Mutating a nanobody against a MazZ domain protein

The target is dATP/dGTP diphosphohydrolase MazZ domain-containing protein.

Target sequence: MKQEFYDLAKKIADWHTVTFKDADKAGQLLKLDEEFDEWRAETADPEKQITELADCFIVAAALWFRFEAAIGMFTCKAIVKHCADADGELYDAIQKKMTINFNRSWKKQANGSYHH

Starting nanobody, numbered sequentially along the chain: QVQLQESGGGLVQPGGSLRLSCAASGDLSDKAIVGWYRQAPGHQRELVAVKITSAITEYTESVKGRFTISRDNARKMVYLQMNSLKPEDTAVYYCNAQEVYRRGGKAESYDYWGQGTQVTVSS

Structure prediction before any mutation:
Amino acid sequence: MKQEFYDLAKKIADWHTVTFKDADKAGQLLKLDEEFDEWRAETADPEKQITELADCFIVAAALWFRFEAAIGMFTCKAIVKHCADADGELYDAIQKKMTINFNRSWKKQANGSYHH
Amino acid sequence: QVQLQESGGGLVQPGGSLRLSCAASGDLSDKAIVGWYRQAPGHQRELVAVKITSAITEYTESVKGRFTISRDNARKMVYLQMNSLKPEDTAVYYCNAQEVYRRGGKAESYDYWGQGTQVTVSS
């Protein structure tokens, strides 16, 4: 797996730790299952499939680095492998989603309130 | 509940092949994440192969290209085809399945393990 995906997964997990202090491994596993259901439902549009796999990667990254689960690492690697030549599109989709998430997290902490 | 039972282990020469089978009894979800783990004497149990979806699989580096995980949902079977076996592959191999459910608004996860099957690769 390319270093850029490894670095991105670590940043996602750091963000996840700060943003969702009450999260646990079982909840993250359930979220992963739900995101894969969405990916499986999207069978006709390759661009939408990559967007759904980006969601799966974000969830698995926290499993990997925050919750120290081997399944998180294997899932991230498997998603990148599945995308093969389209891993550039996967990376861009993850970055887009995380840019929104990072900005939302900064807004919440600056205001001192939990909304969303 | 779900019970897992492995079979197909044994003694094999280096370079040989074995096919491990894991039979699931009970109502294991077709969405369950299934995998094979192994534990050699003096080592921690390690993940060998995982099948997250029908299209998404991954392997530990030392077995890539040699091992293949597969699943038959209709027969409630999980398989591990092991080719080009090496002495380093000697271990007890365990079948695993993971399910998650929402109960009362909380996520609950369940892990199911088989009893293990011994694989010995020696001259």
């Amino acid at each position: 797996m390319k270093q850029e995906f490894y670095d991105l997964a670590k940043k996602i997990a750091d963000w996840h730790t700060v943003t969702f202090k009450d999260a646990d491994k079982a909840g993250q596993l359930l979220k992963l299952d739900e995101e894969f259901d969405e990916w499986r439902a999207e069978t006709a549009d390759p661009e939408k499939q990559i967007t759904e796999l980006a969601d799966c990667f974000i969830v698995a990254a926290a499993l990997w680095f925050r919750f120290e689960a081997a399944i998180g690492m294997f899932t991230c690697k498997a998603i990148v492998k599945h995308c093969a030549d389209a891993d550039g599109e996967l990376y861009d989709a993850i970055q887009k989603k995380m840019t929104i998430n990072f900005n939302r997290s900064w807004k919440k902490q600056a205001n001192g309130s939990y909304h969303h | 509940q779900v019970q897992l039972q492995e079979s197909g282990g044994g003694l094999v020469q280096p370079g040989g092949s074995l096919r491990l089978s894991c039979a699931a009894s009970g109502d294991l979800s077709d969405k369950a994440i299934v995998g094979w783990y192994r534990q050699a004497p003096g080592h921690q149990r390690e993940l060998v192969a995982v099948k997250i979806t029908s299209a998404i699989t991954e392997y530990t580096e030392s077995v890539k290209g040699r091992f293949t995980i597969s699943r038959d949902n209709a027969r409630k079977m999980v398989y591990l085809q092991m080719n080009s076996l090496k002495p380093e592959d000697t271990a007890v191999y365990y079948c695993n399945a993971q399910e998650v459910y929402r109960r009362g608004g909380k996520a609950e996860s369940y892990d199911y393990w088989g009893q293990g099957t011994q694989v010995t690769v020696s001259s």

All structures and binding outcomes here are computed predictions, not laboratory measurements.

Problem: True or false: relative to the starting nanobody, our initial parent sequence, G104Y is predicted to favor binding.

Solution: False; predicted binding is essentially unaffected. Neither glycine nor the much larger tyrosine makes steady contact with the target from this CDR3 position, so the ring apparently has nothing to work with. The parent stays.

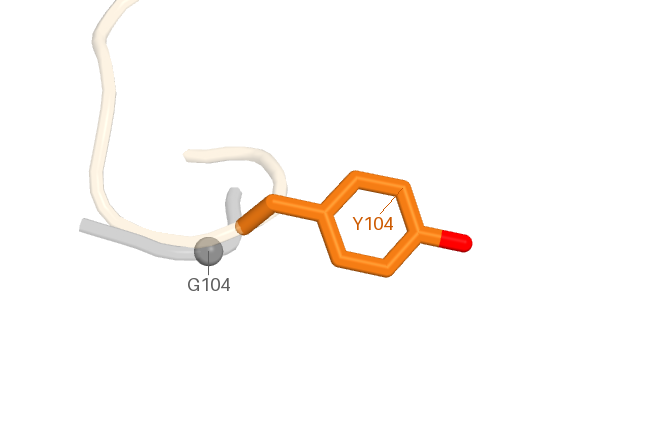
Close-up of G104Y, with no target residue near enough to draw; in all close-ups the old side chain is gray, the new one orange and target residues blue. Only one of the repeated predictions is pictured each time, with dashes for its possible hydrogen bonds; the description keeps to bonds found in a majority of the models.

Problem: Describe the predicted binding consequence of K31Y.

Solution: Decline. The drop is large, and the parent stays. Lys31 in CDR1 forms salt bridges with the target's Asp33 and Asp37, despite the like charge of target Arg40 nearby. With uncharged tyrosine, no reliable binding arrangement emerges, which suggests that this charge pairing anchors the nanobody.

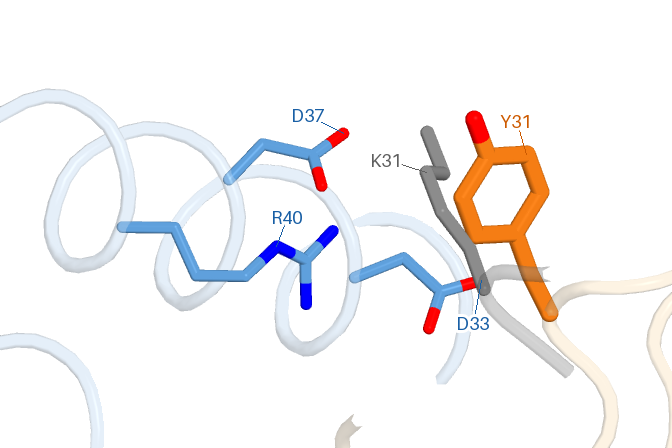
K31Y with target Asp33, Asp37 and Arg40.

Problem: Rank Y59F against the parent sequence: which is predicted to bind more strongly?

Solution: Neither; they look equivalent, and the parent stays. Tyr59 in CDR2 only grazes the target's Phe74, and phenylalanine grazes both that residue and Lys81. The tyrosine hydroxyl seems dispensable.

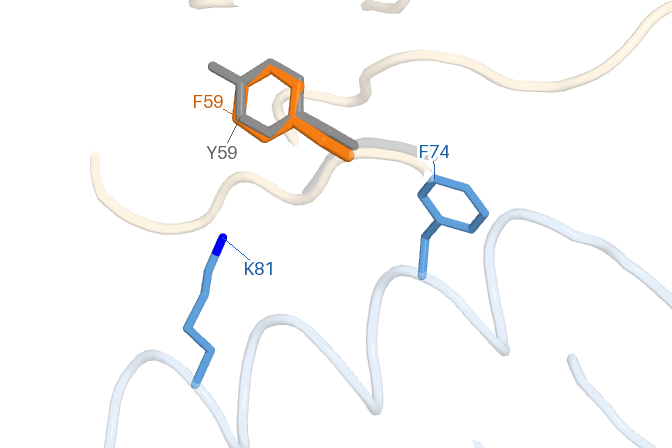
Y59F with target Phe74 and Lys81.

Problem: Report the expected binding outcome of T53K with R102V, relative to the parent sequence.

Solution: Likely impaired, so neither mutation is kept. In CDR2, Thr53 packs against target Phe36 and Trp39. Lysine gives up Trp39 and pairs with target Asp33 and Asp37, while the binder's Lys31 loses its bridge to Asp33, as if the lysines compete. In CDR3, Val102 retains arginine's contact with target Leu30 but cannot form its salt bridge to Glu34. Either change could be responsible.

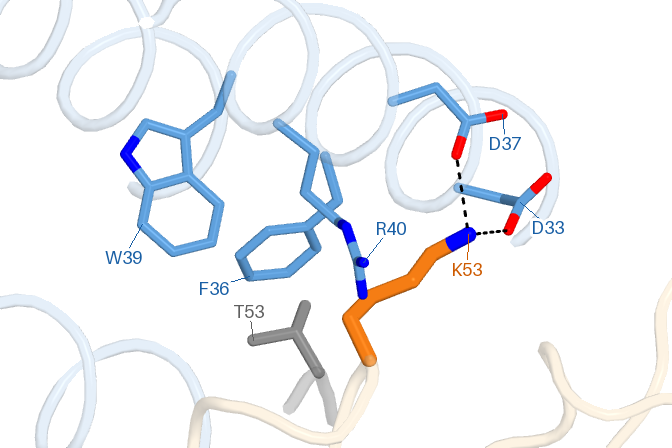
T53K with target Asp33, Phe36, Asp37, Trp39 and Arg40.

Problem: Does the mutant with R102Y and S109Q lose or gain predicted affinity relative to the parent sequence?

Solution: It loses predicted affinity and is set aside. Both sites are in CDR3. Tyr102 rests against target Asn111, abandoning Leu30 and the salt bridge to Glu34. Gln109 keeps serine's contact with target Ala26 and adds Leu29. The lost charge pair is a plausible cause, but the mutations are not tested separately.

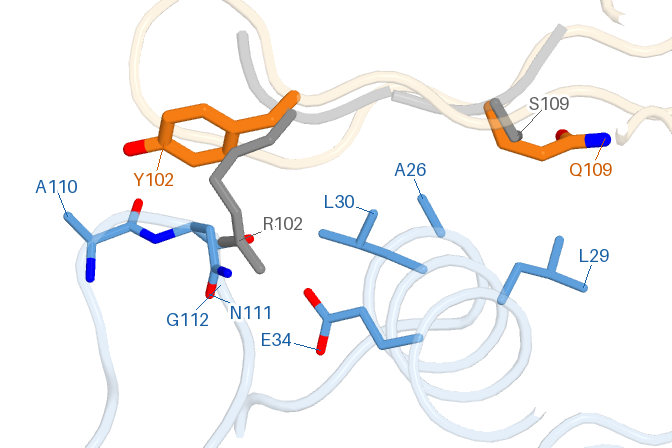
R102Y and S109Q with target Ala26, Leu29, Leu30, Glu34 and Asn111.

Problem: True or false: relative to the parent sequence, A107G with S109T is predicted to favor binding.

Solution: False; the pair is predicted to disfavor binding, and the parent stays. Ala107 in CDR3 sits against target Ala26 and Leu30, whereas glycine only brushes them and Asn111. Thr109 adds target Leu29 to serine's contact with Ala26. Losing the alanine methyl may loosen both the packing and the loop, though threonine could share the blame.

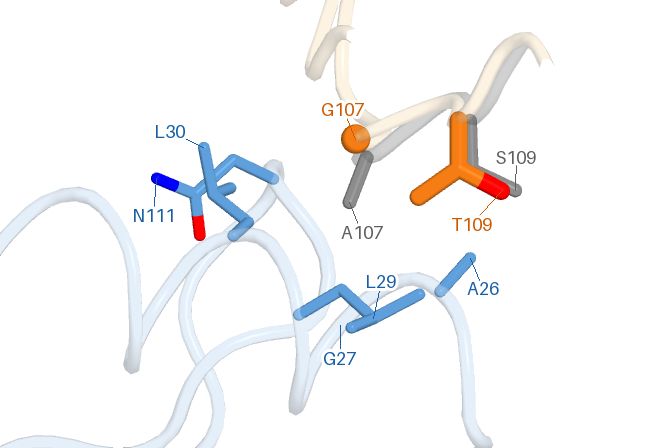
A107G and S109T with target Ala26, Leu29 and Leu30.

Problem: Describe the predicted binding consequence of Q98Y.

Solution: Decline. Gln98 in CDR3 hardly reaches target Leu29, while tyrosine packs against it, so the contacts do not explain the result. The ring may be too bulky for the base of the loop. The parent stays.

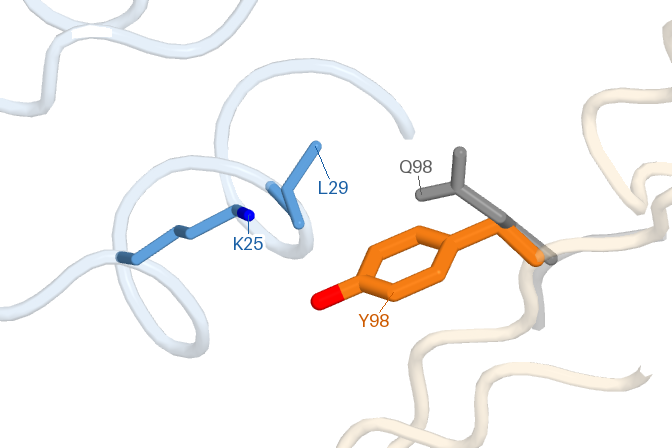
Q98Y with target Lys25 and Leu29.

Problem: Rank the mutant with T57E and Q98I against the parent sequence: which is predicted to bind more strongly?

Solution: The mutant appears stronger and becomes the parent. Thr57 in CDR2 hydrogen-bonds through its backbone to target Lys81, whereas Glu57 only skims Ala78 and Lys81. Ile98 lightly touches target Ile71 as well as Leu29. These faint contacts do not settle the cause. Glutamate near a lysine and isoleucine near nonpolar side chains are both chemically reasonable, and neither can be credited alone.

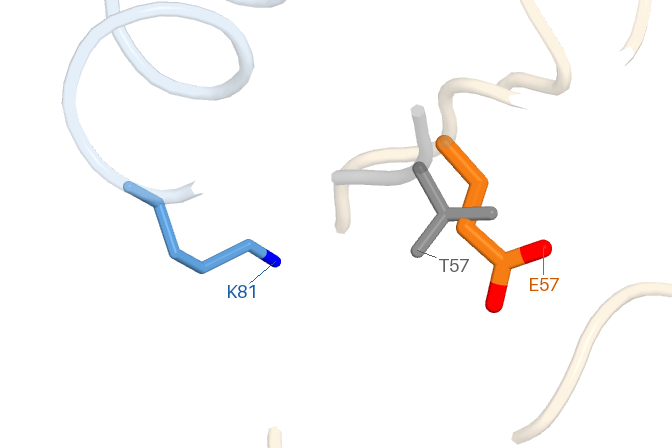
T57E with target Lys81.

Problem: Report the expected binding outcome of Y59L relative to the parent sequence.

Solution: Likely improved, and Y59L is carried forward. Leucine, like tyrosine, makes only glancing contact with target Phe74, so the contacts offer no explanation. Since phenylalanine made no difference earlier, the benefit may come from how a nonaromatic side chain fits within the nanobody itself.

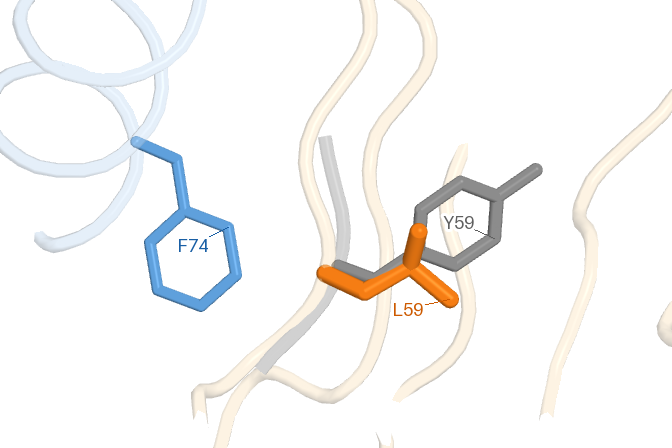
Y59L with target Phe74.

Problem: Does the mutant with I52P and I56L lose or gain predicted affinity relative to the parent sequence?

Solution: It gains predicted affinity and becomes the parent. In CDR2, Pro52 preserves isoleucine's packing on target Phe36 and Thr75. Leu56 keeps target Phe36, Trp39, Ala78 and His82 and also reaches Ile79. Elsewhere, the binder's Ala55 gains contact with target Trp39, and its Ile98 settles against target Ile71. Proline may stiffen the loop while leucine fits the largely nonpolar surface better, but their shares are unknown.

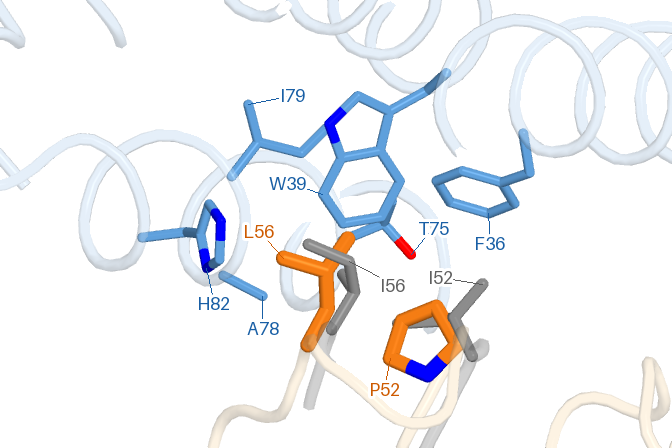
I52P and I56L with target Phe36, Trp39, Thr75, Ala78, Ile79 and His82.

Problem: True or false: relative to the parent sequence, T53V with E57Q is predicted to favor binding.

Solution: False; predicted binding is about the same, and the parent stays. Valine, shaped much like threonine, keeps target Phe36 and trades Trp39 for Arg40. In this parent, Glu57 has a backbone hydrogen bond to target Lys81, which glutamine retains. The binder's Leu56 slips off target Ala78 and Ile79, and its Ile98 off Ile71, at no evident net cost. Neither the threonine hydroxyl nor the glutamate charge seems essential.

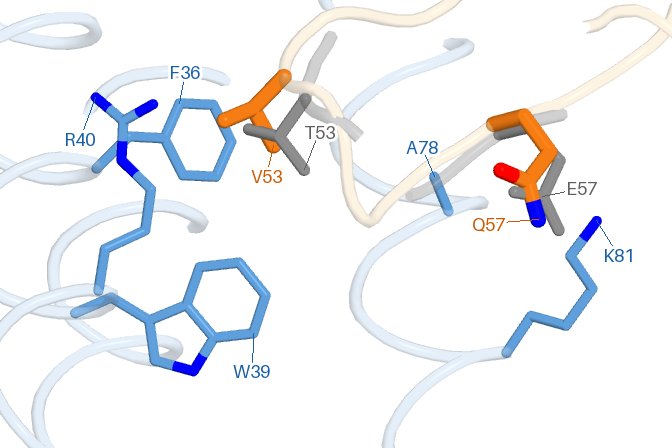
T53V and E57Q with target Phe36, Trp39, Arg40 and Lys81.

Problem: Describe the predicted binding consequence of R102Y with G105H.

Solution: Decline. Tyr102 keeps target Leu30 and packs and hydrogen-bonds with Asn111, but the salt bridge to Glu34 is gone. In CDR3, His105 brushes target Ala110 and Asn111 where glycine had no steady contact. The binder's Ala55 also leaves target Trp39. Every mutant lacking Arg102 so far fares worse, which points to its charge, although each carries a second mutation. The parent stays.

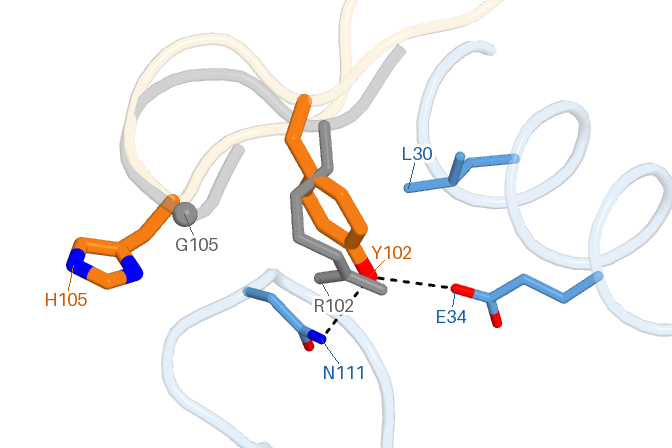
R102Y and G105H with target Leu30, Glu34 and Asn111.

Problem: Rank I98L against the parent sequence: which is predicted to bind more strongly?

Solution: Neither; they look equivalent, so isoleucine stays. Ile98 leans on target Ile71, and leucine leans on Leu29 instead. The binder's Val100 loses its contact with target Asp33, and its Arg102 no longer packs on target Leu30. The site seems to accept either medium-sized aliphatic side chain, unlike the tyrosine tried earlier.

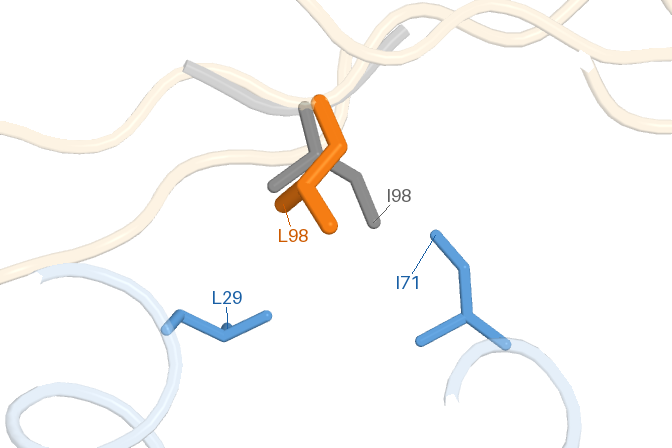
I98L with target Leu29 and Ile71.

Problem: Report the expected binding outcome of E57Y with A107F, relative to the parent sequence.

Solution: Likely severely impaired, and both are discarded. Tyr57 keeps the backbone hydrogen bond to target Lys81 and adds packing against it. Phe107 keeps target Ala26 and Leu30 and adds Gly27. Added contacts do not explain such a loss. One possibility is that a ring crowds the target helix where alanine fits snugly, but the tyrosine may also contribute.

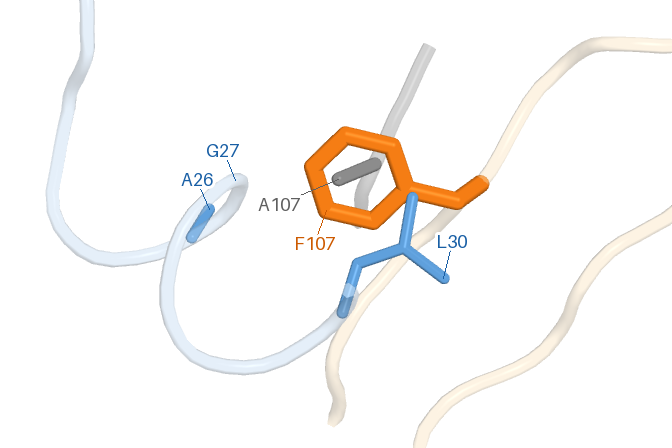
A107F with target Ala26, Gly27 and Leu30.

Problem: Does the mutant with L56Q and E58T lose or gain predicted affinity relative to the parent sequence?

Solution: It loses a great deal of predicted affinity, and the parent stays. In the parent's CDR2, Leu56 nestles among target Phe36, Trp39, Ala78, Ile79 and His82, while Glu58 lies along target Phe74, Lys77 and Ala78 and forms a salt bridge with Lys81. The mutant docks differently, with Gln56 against target Arg40 and Thr58 touching target Trp39 and hydrogen-bonding to the Phe36 backbone. Removing a hydrophobic anchor and a charge pair together probably unseats the loop.

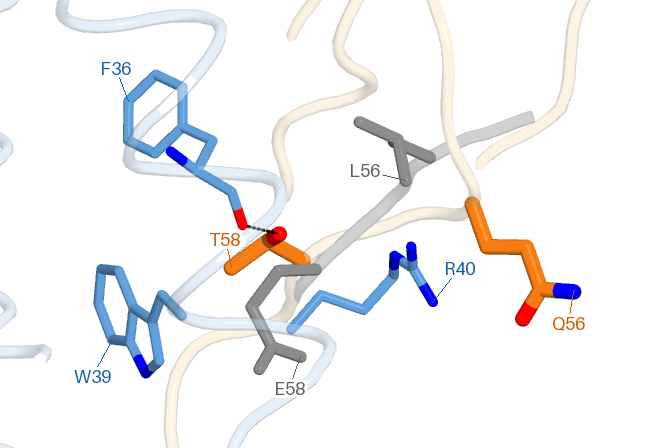
L56Q and E58T with target Phe36, Trp39 and Arg40, the old binder overlaid on the new pose.

Problem: True or false: relative to the parent sequence, P52Y is predicted to favor binding.

Solution: False; it is predicted to disfavor binding, and proline stays. Tyrosine still packs on target Phe36 and Thr75 and adds hydrogen bonds to the side chain and backbone of Thr75. However, the binder's Thr53 loses target Phe36 and Trp39, and its framework Leu47 loses target Ile71. The ring seems to win its own contacts by displacing other binder residues.

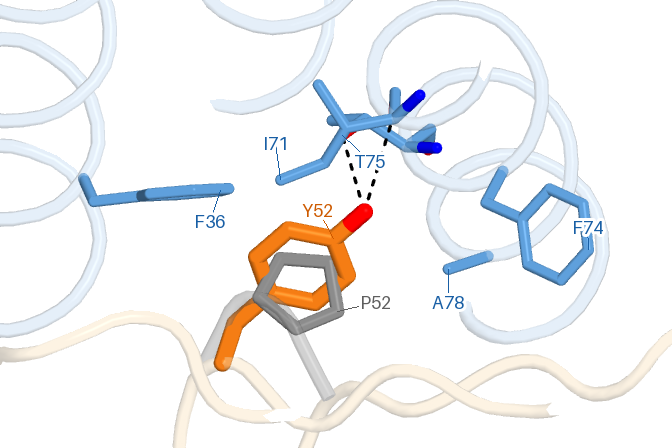
P52Y with target Phe36, Ile71, Phe74, Thr75 and Ala78.

Problem: Describe the predicted binding consequence of I33T.

Solution: Decline. Ile33 in CDR1 lies loosely beside target Leu29, Leu32 and Ile71. Threonine packs on Ile71, as the binder's Val50 now does, but binder residues Leu47, Thr53 and Leu56 lose target Ile71, Trp39 and Ile79, respectively. A smaller, polar residue may suit these oily surroundings poorly and shift the fit. The parent stays.

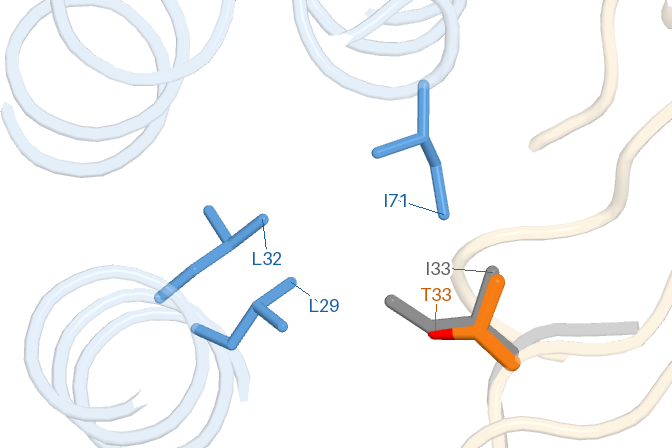
I33T with target Leu29, Leu32 and Ile71.

Problem: Rank the mutant with E58F and L59V against the parent sequence: which is predicted to bind more strongly?

Solution: The parent, by a wide predicted margin, so it stays. Phe58 still packs on target Phe74 and Lys77 but loses Ala78 and the salt bridge to Lys81. Val59 lacks even leucine's slight contact with target Phe74. Both mutants that replace Glu58 fall sharply, suggesting that its charge matters, though neither isolates it.

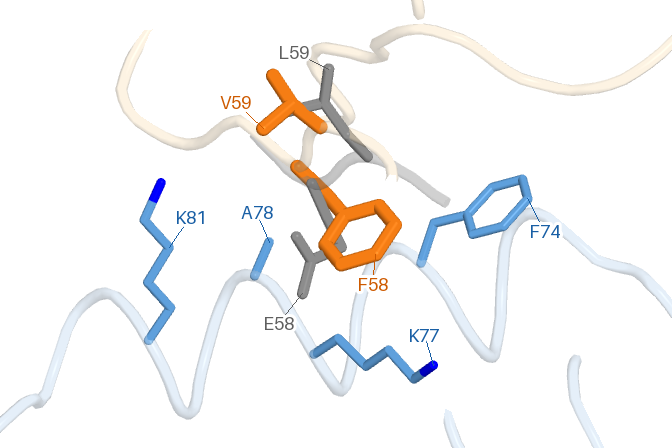
E58F and L59V with target Phe74, Lys77, Ala78 and Lys81.

Problem: Report the expected binding outcome of P52H with E57F, relative to the parent sequence.

Solution: Likely impaired, and neither is kept. His52 maintains packing on target Phe36 and Thr75 and hydrogen-bonds to Thr75, while Phe57 retains the backbone bond to target Lys81. The binder's Val50 gains target Ile71, but its Leu47 loses that contact and its Thr53 loses target Phe36 and Trp39. These losses echo P52Y and suggest crowding at position 52, without clearing Phe57.

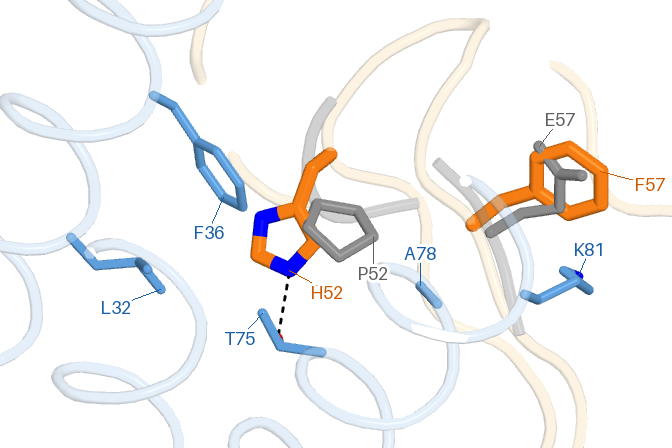
P52H and E57F with target Phe36, Thr75 and Lys81.

The best design overall carries I52P, I56L, T57E, Y59L and Q98I. It is predicted to bind far better than the starting nanobody, with a confidently modelled interface.

Final sequence: QVQLQESGGGLVQPGGSLRLSCAASGDLSDKAIVGWYRQAPGHQRELVAVKPTSALEELTESVKGRFTISRDNARKMVYLQMNSLKPEDTAVYYCNAIEVYRRGGKAESYDYWGQGTQVTVSS

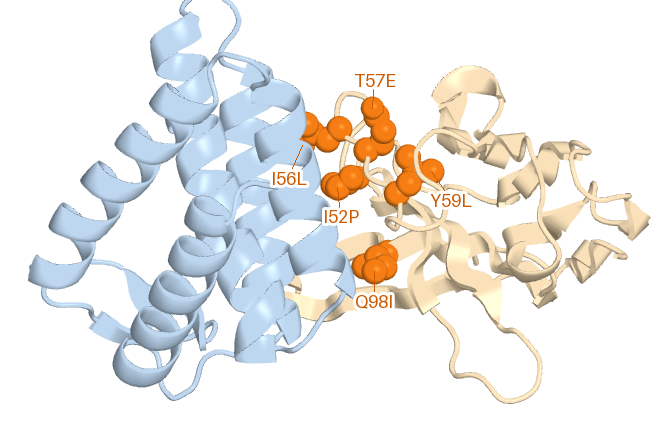
The whole final complex, with the target pale blue, the binder pale orange and side chains that differ from the start as orange spheres.

On this target's helices, the predictions favor close nonpolar packing held in place by complementary charges. Binder Lys31 pairs with target Asp33 and Asp37, binder Glu58 with target Lys81, and binder Arg102 with target Glu34. The case for Lys31 is the most direct, since it was mutated alone.

Against the target surface around Phe36, Trp39, Thr75 and Ile79, the predictions favor proline at binder position 52 together with leucine at 56, and a small threonine or valine at 53. Near target Leu29 and Ile71, they favor isoleucine at 33 and isoleucine or leucine at 98. Leucine is preferred at 59, and alanine at 107 suits target Ala26 and Leu30. Position 57 bonds through its backbone and appears to accept glutamate or glutamine. Binder Leu47, Val50 and Thr60 cover target Phe74, and binder Val100 covers target Leu29 and Leu30, but these positions are untested.

The predictions argue against removing the paired charges, placing polar residues at 33 or 56, or putting bulky rings at 52 or 98. Paired mutations also cast doubt on lysine at 53, rings at 57, and glycine or phenylalanine at 107. An added contact is worth little in these models if the rest of the interface has to give way for it.